Side-chain swaps in a minibinder against a YCII-related domain

The binder covers a surface made of exposed β-strands, an adjoining helix and nearby loops on a YCII-related domain-containing protein from a Rhodospirillaceae bacterium. It is a helical minibinder of 87 residues and meets this surface with its first and fourth helices. All structures and outcomes here are computed, and none is a laboratory measurement.

Target sequence: MPKFEAAIYNSRARDAKIGGQQPSGISADWANVRFVEVEAMNENMALIKLDQDYPKKDGYVVEEITPV

Starting binder: SDEEWRRLWEILEELAQRGADEDEIFDGIVDWLREEGVELEESDIAETAERLAEGAREARSPYEILGAVDRAHIRLRQLVRAARAAQ

Folding the sequences together gives this model.
Amino acid sequence: MPKFEAAIYNSRARDAKIGGQQPSGISADWANVRFVEVEAMNENMALIKLDQDYPKKDGYVVEEITPV
Amino acid sequence: SDEEWRRLWEILEELAQRGADEDEIFDGIVDWLREEGVELEESDIAETAERLAEGAREARSPYEILGAVDRAHIRLRQLVRAARAAQ
């Protein structure tokens, strides 16, 4: 099954970092881009899986996704 | 590891926030690459450093500085992964 690598950060964590505060309900580590691997048949399916684990509604931003 | 990549992001952020020029950023990337045992083309390192310095200089908000850091970080990830695959 194909693999993809996503560059992800959390906007709530980033907002808190910029404001000099601790984010609520999320690790401060997510203010910085982190790399997540996902296996999926194609890029669209990879994005669907990522939204399940890193939902946009919870502040996660997928900045880039690349086949690996 | 995740830890070394988080450290790179922090190095790039510190350099960008204090307004480091292309040469300082280049040296910071080279130092990190040496610790990781990775060799990249000098032109790729220089281009990445130049883009980060320019992005930080042109930034109009703290969010734009971090955006420039993100782009440099992602680019270095791609370059390092390609370099390791080629050995």
């Amino acid at each position: 099954m194909p693999k993809f690598e996503a560059a992800i950060y959390n906007s709530r964590a980033r907002d808190a970092k910029i404001g000099g505060q601790q984010p609520s309900g999320i690790s401060a580590d997510w203010a910085n881009v982190r790399f997540v691997e996902v296996e999926a048949m194609n890029e669209n399916m990879a994005l669907i899986k990522l939204d399940q684990d890193y939902p946009k509604k919870d502040g996660y931003v997928v900045e880039e996704i690349t086949p690996v | 590891s995740d830890e070394e990549w988080r450290r790179l992001w922090e190095i790039l952020e510190e350099l960008a926030q204090r307004g480091a020029d292309e040469d300082e950023i280049f040296d910071g990337i080279v130092d990190w690459l040496r610790e990781e045992g990775v060799e990249l083309e000098e032109s790729d390192i220089a281009e990445t450093a130049e883009r980060l310095a320019e992005g930080a200089r042109e930034a109009r908000s703290p969010y734009e500085i971090l955006g420039a850091v993100d782009r440099a970080h992602i680019r270095l990830r791609q370059l390092v992964r390609a370099a390791r695959a080629a050995q």

Each step applies a set of swaps to the running best, initially the starting binder. Swapped residues always belong to the binder, and the partners they contact belong to the target.

Step 1. The swaps are Asp2 to Glu and Trp9 to Tyr in helix 1, and Arg77 to His in helix 4. Asp2 pairs with Arg34, Trp9 rests on Lys17 and Asn32, and Arg77 pairs with Glu5 while lying against Phe35. Predicted binding is better than that of the running best, and all three swaps carry forward. Glu2 keeps the salt bridge, and His77 hydrogen-bonds to Glu5 while retaining Phe35. Tyr9 contacts Asn32 and Val33 and adds a hydrogen bond to Arg14, a plausible but unisolated source of the gain.

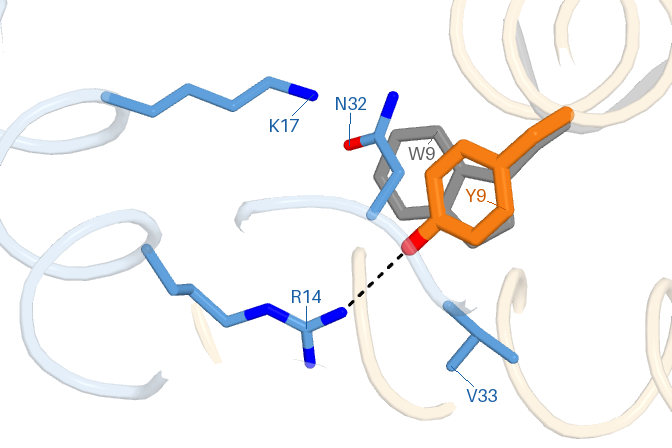
Trp9 to Tyr near target Arg14, Lys17, Asn32 and Val33, with the old side chain gray, the new one orange and target residues blue. These views use one predicted model apiece and draw its polar contacts as dashes; a bond that most other predictions lack is treated as absent in the text.

Step 2. The swaps are Tyr9 to Ser, Glu13 to His and Ile74 to Ser. Tyr9 bonds to Arg14, Glu13 pairs with Lys17, and Ile74 in helix 4 sits among Ala7, Phe35, Glu63 and Glu64. If these go ahead, the running best is expected to remain by far the better binder. Ser9 reaches only Asn32, while His13 and Ser74 merely graze the target. Losing both a salt bridge and nonpolar bulk against the strands probably contributes.

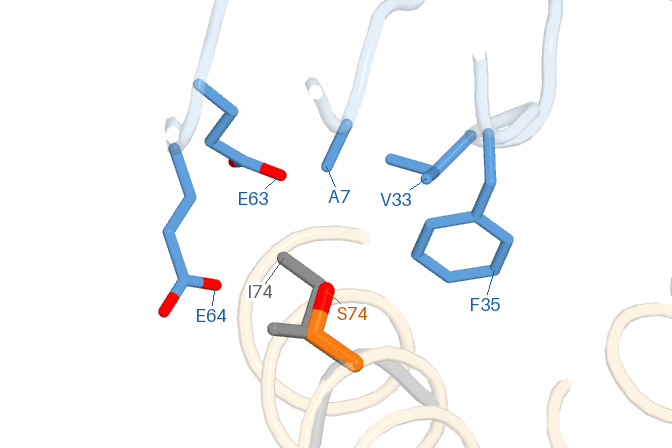
Ile74 to Ser near target Ala7, Val33, Phe35, Glu63 and Glu64.

Step 3. Leu66 to Gln and Asp70 to Leu both fall in helix 4. Leu66 lies against Arg14 and Ile18, and Asp70 pairs with Arg14 beside Val33 and Glu63. According to the prediction, the variant binds far worse than the running best. Gln66 keeps only Ile18, Leu70 meets target Tyr9 and Val33, and binder Tyr9 loses its hydrogen bond. Target Arg14 is thus stripped of three partners, which likely outweighs the new nonpolar contact.

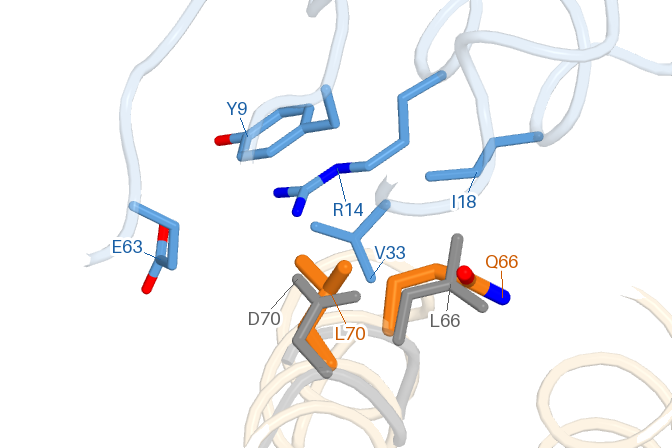
Asp70 to Leu and Leu66 to Gln near target Tyr9, Arg14, Ile18, Val33 and Glu63.

Step 4. Glu2 to Phe replaces the partner of Arg34, and Tyr9 to Arg replaces the ring contacting Arg14, Asn32 and Val33. Modelled binding is on par with that of the running best, which stays in place. Phe2 only brushes Arg34, and Arg9 retains Asn32 but brings a positive charge near Arg14. The contacts do not explain this tolerance, though it suggests that neither the Arg34 salt bridge nor the tyrosine's hydrogen bond is indispensable.

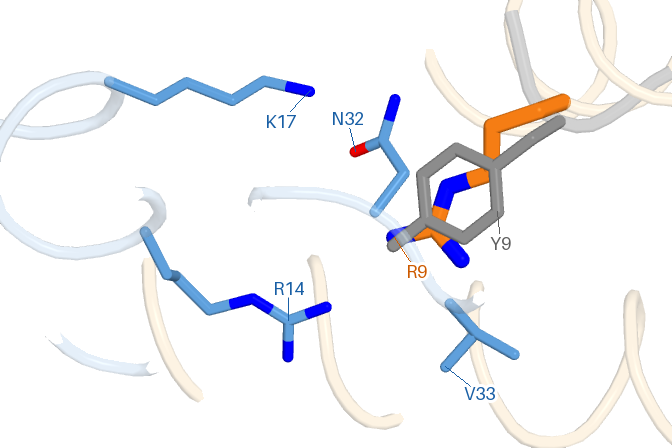
Tyr9 to Arg near target Arg14, Lys17, Asn32 and Val33.

Step 5. The swaps are Ile74 to Thr and Arg81 to Glu. Ile74 covers Ala7 and Phe35, and Arg81, late in helix 4, pairs with Glu5 and Glu37 and touches Val68. With these in place, the running best is predicted to be much the better binder. The variant has no reliably placed complex, so its contacts are unknown. Glu81 would plausibly repel the two target glutamates, and Thr74 offers less nonpolar surface.

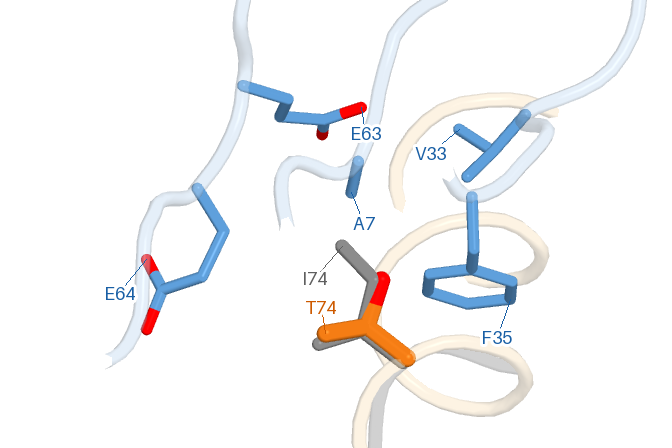
Ile74 to Thr, overlaid on the earlier design's pose, near target Ala7, Val33, Phe35, Glu63 and Glu64.

Step 6. Tyr9 to Val alters a partner of Arg14, Asn32 and Val33, and His77 to Ile alters a partner of Glu5 and Phe35. The prediction has this variant binding far worse than the running best. Val9 touches only Asn32, Ile77 touches only Phe35, and binder His73 loses Val33 and Phe35. Neither branched hydrocarbon can hydrogen-bond, and leaving target Glu5 with one partner fewer may be part of the cost.

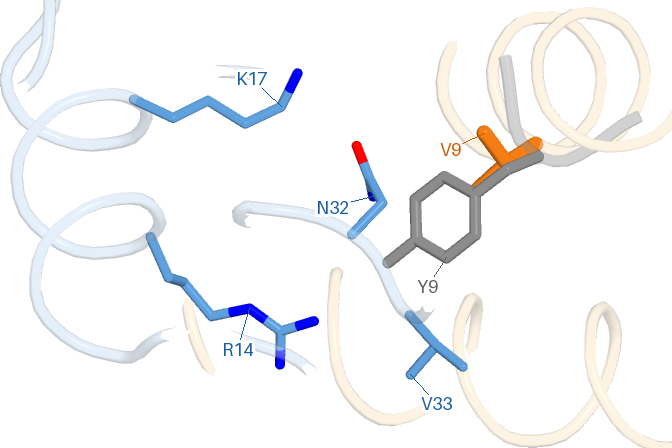
Tyr9 to Val near target Arg14, Lys17, Asn32 and Val33.

Step 7. The swaps are Glu2 to Tyr, Leu66 to Lys and Arg81 to Asp. The old residues contact Arg34, the Arg14–Ile18 patch, and Glu5, Glu37 and Val68, respectively. Computed binding is far worse than that of the running best. No dependable binding geometry emerges. Repulsion is a reasonable guess, since Lys66 would face a target arginine and Asp81 two target glutamates.

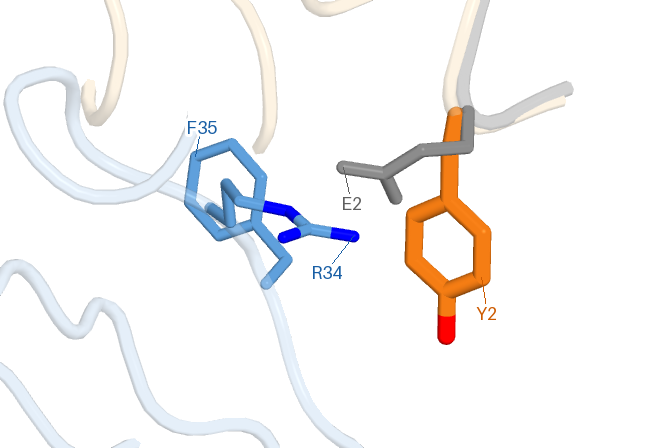
Glu2 to Tyr, overlaid on the earlier design's pose, near target Arg34 and Phe35.

Step 8. The swaps are Tyr9 to Leu and, early in helix 4, Tyr63 to Phe. Tyr9 hydrogen-bonds to Arg14, while Tyr63 hydrogen-bonds to Asp15 and rests on Ile18. If both go ahead, the running best is expected to bind much better than the variant. Leu9 keeps only Asn32, and Phe63 lies against Asp15 and Ile18 without a hydrogen bond. Removing both hydroxyls from beside the target helix's charged groups may be responsible, though their shares cannot be separated.

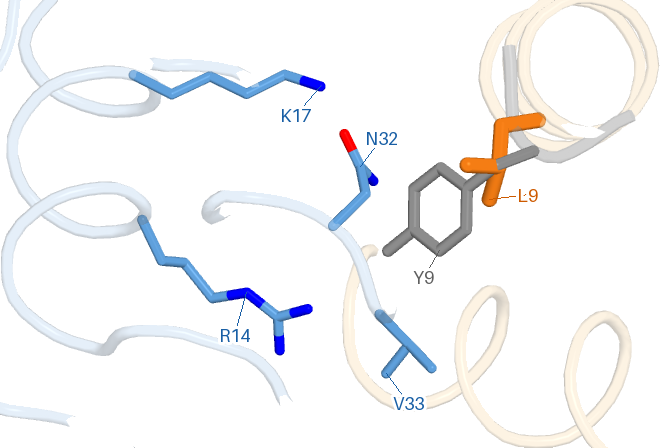
Tyr9 to Leu near target Arg14, Lys17, Asn32 and Val33.

Step 9. Gly67 to Arg and His77 to Arg both lie in helix 4. Gly67 has no steady target contact, and His77 touches Glu5 and Phe35. According to the prediction, the variant binds better than the running best, and both swaps carry forward. Arg67 forms a salt bridge with Glu63, and Arg77 restores the original one with Glu5 while keeping Phe35. Positive charge appears to suit these acidic strands, and Arg67 may also offset the closeness of binder Asp70 to target Glu63.

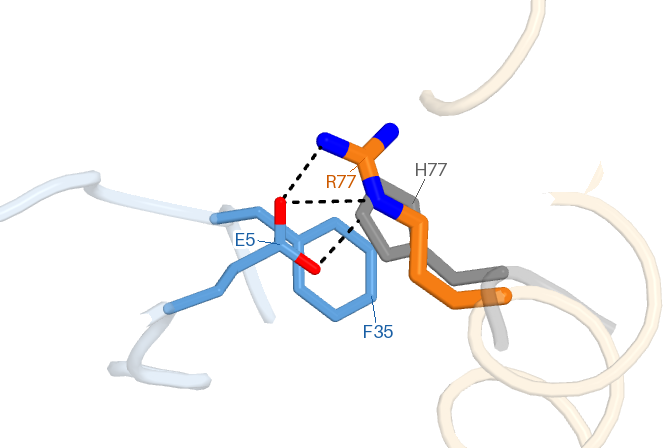
His77 to Arg near target Glu5 and Phe35.

Step 10. The swaps are Glu50 to Arg, His73 to Leu and Gln78 to Arg. Glu50, in helix 3, has no steady contact, His73 leans on Phe35, and Gln78 hydrogen-bonds to Glu64 and Thr66. Predicted binding is level with that of the running best, which is retained. Arg50 likewise finds no partner, Leu73 covers Val33 and Phe35, and Arg78 pairs with Glu64 but gives up Thr66. The gains and losses may simply balance.

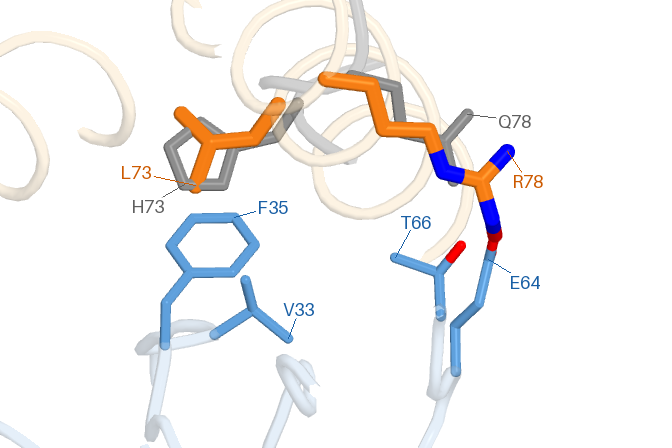
Gln78 to Arg and His73 to Leu near target Val33, Phe35, Glu64 and Thr66.

Step 11. Leu66 to Tyr changes the residue against Arg14 and Ile18, and Arg77 to Lys changes the one against Glu5 and Phe35. With these swaps, the running best is expected to be matched as a binder, and it keeps its place. Tyr66 holds both contacts and adds Lys17, while Lys77 preserves the salt bridge and the Phe35 contact. Each replacement seems able to do its predecessor's job.

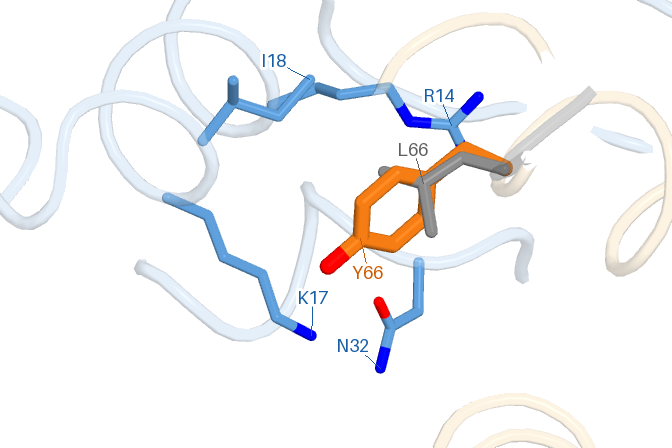
Leu66 to Tyr near target Arg14, Lys17, Ile18 and Asn32.

Step 12. Leu66 to Gln and Asp70 to Tyr replace two partners of Arg14, which also touch Ile18 and Val33, respectively. The variant is predicted to bind far worse than the running best. Its position on the target is uncertain. As in step 3, the missing carboxylate and the more polar residue at binder position 66 are likely causes, and the ring may add crowding.

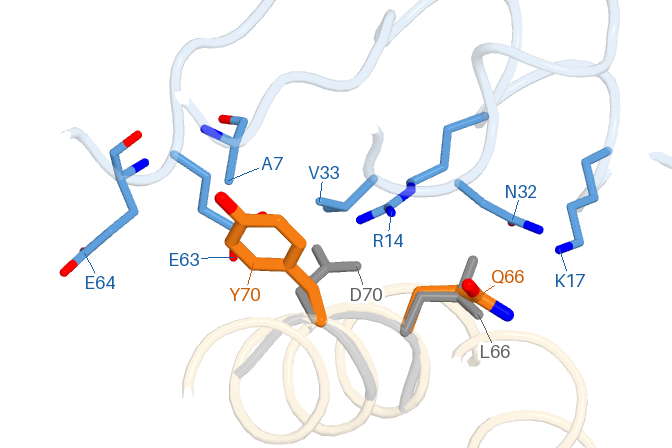
Asp70 to Tyr and Leu66 to Gln, overlaid on the earlier design's pose, near target Arg14, Val33, Glu63 and Glu64.

Step 13. The swaps are Glu13 to Gln, Arg67 to Gln and Arg77 to Ile. The old residues form salt bridges with Lys17, Glu63 and Glu5, respectively. Modelled binding is much worse than that of the running best. The glutamines make only glancing contacts, and Ile77 retains just Phe35. Neutralizing all three charge pairs together probably accounts for the drop.

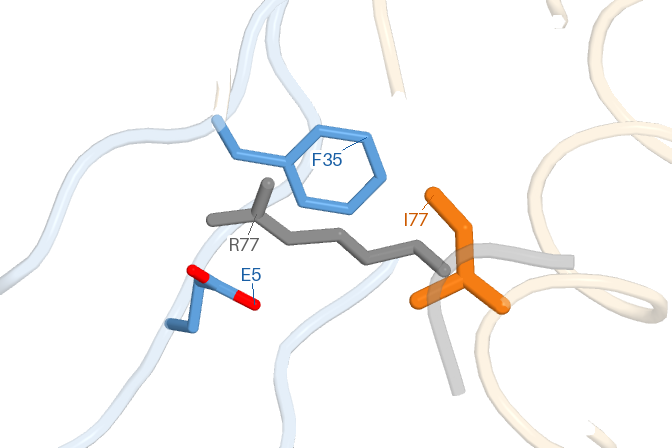
Arg77 to Ile near target Glu5 and Phe35.

Step 14. The swaps are Glu2 to Gln and Asp70 to Trp. Glu2 now has no steady contact, whereas Asp70 pairs with Arg14. If they go ahead, the running best is predicted to remain far the stronger binder. The variant cannot be placed with confidence. Trp70 is the likelier cause, as it puts a large neutral ring where a small acid meets the target.

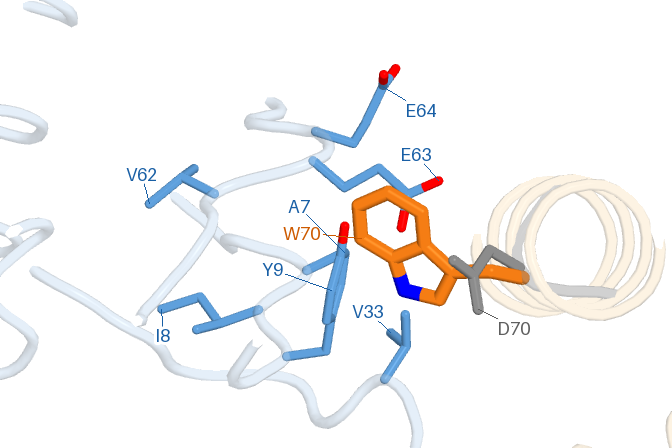
Asp70 to Trp, overlaid on the earlier design's pose, near target Ala7, Tyr9, Val33, Glu63 and Glu64.

Step 15. Tyr9 to His and Asp70 to Val replace the hydrogen-bond and salt-bridge partners of Arg14. According to the prediction, the variant binds far worse than the running best. His9 touches only Val33, and Val70 lies against Val33, Glu63 and Glu64. Valine is close to aspartate in size, so lost polar pairing is a likelier explanation than crowding.

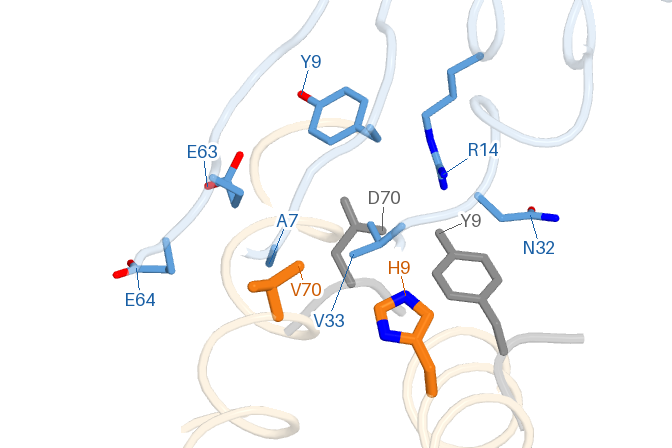
Asp70 to Val and Tyr9 to His near target Arg14, Asn32, Val33, Glu63 and Glu64.

Step 16. The swaps are Tyr9 to Trp, Leu66 to Met and Asp70 to Val, and all three old residues contact Arg14. Computed binding is far worse than that of the running best. Trp9 touches only Val33, Met66 trades Ile18 for target Tyr9 and Val33, and Val70 sits as in step 15. Binder Glu13 switches from Lys17 to Arg14, apparently without making up for the lost aspartate.

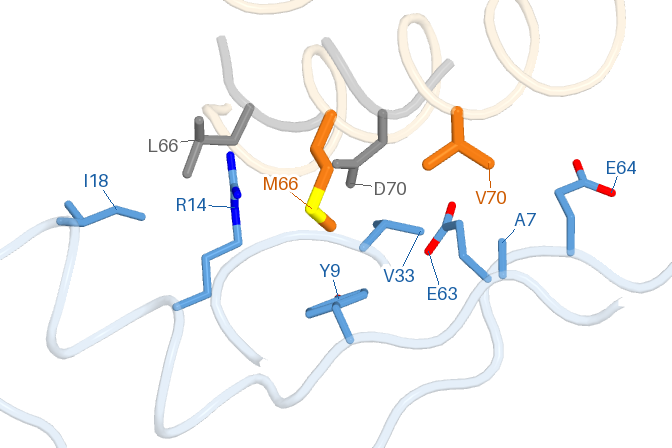
Asp70 to Val and Leu66 to Met near target Tyr9, Arg14, Ile18, Val33 and Glu63.

The best design overall comes from step 9. It differs from the start by Asp2 to Glu, Trp9 to Tyr and Gly67 to Arg, and is predicted to bind far better, with a confidently modelled interface.

Final binder: SEEEWRRLYEILEELAQRGADEDEIFDGIVDWLREEGVELEESDIAETAERLAEGAREARSPYEILRAVDRAHIRLRQLVRAARAAQ

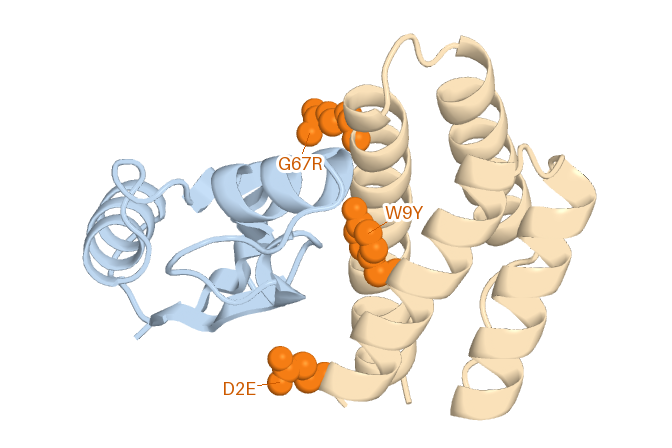
The whole final complex, with the target pale blue, the binder pale orange and side chains that differ from the start as orange spheres.

Because the swaps come in groups, preferences at single positions are inferences. Against the target helix, the predictions favor binder Asp70 for Arg14, Glu13 for Lys17, Tyr63 for Asp15, and Leu or Tyr at 66 over Ile18. Binder position 9 does best with Tyr, although Arg is tolerated. Against the strands, they favor nonpolar Ile74 over Ala7 and Phe35, with positive side chains facing the target's glutamates: Arg67 for Glu63, Arg or Lys at 77 for Glu5, and Arg81 for Glu5 and Glu37. Binder positions 2, 73 and 78 appear more permissive. The predictions disfavor replacing Asp70 with a nonpolar or aromatic residue, small polar residues at 74, Ile at 77, acids at 81, and removing both tyrosine hydroxyls at 9 and 63.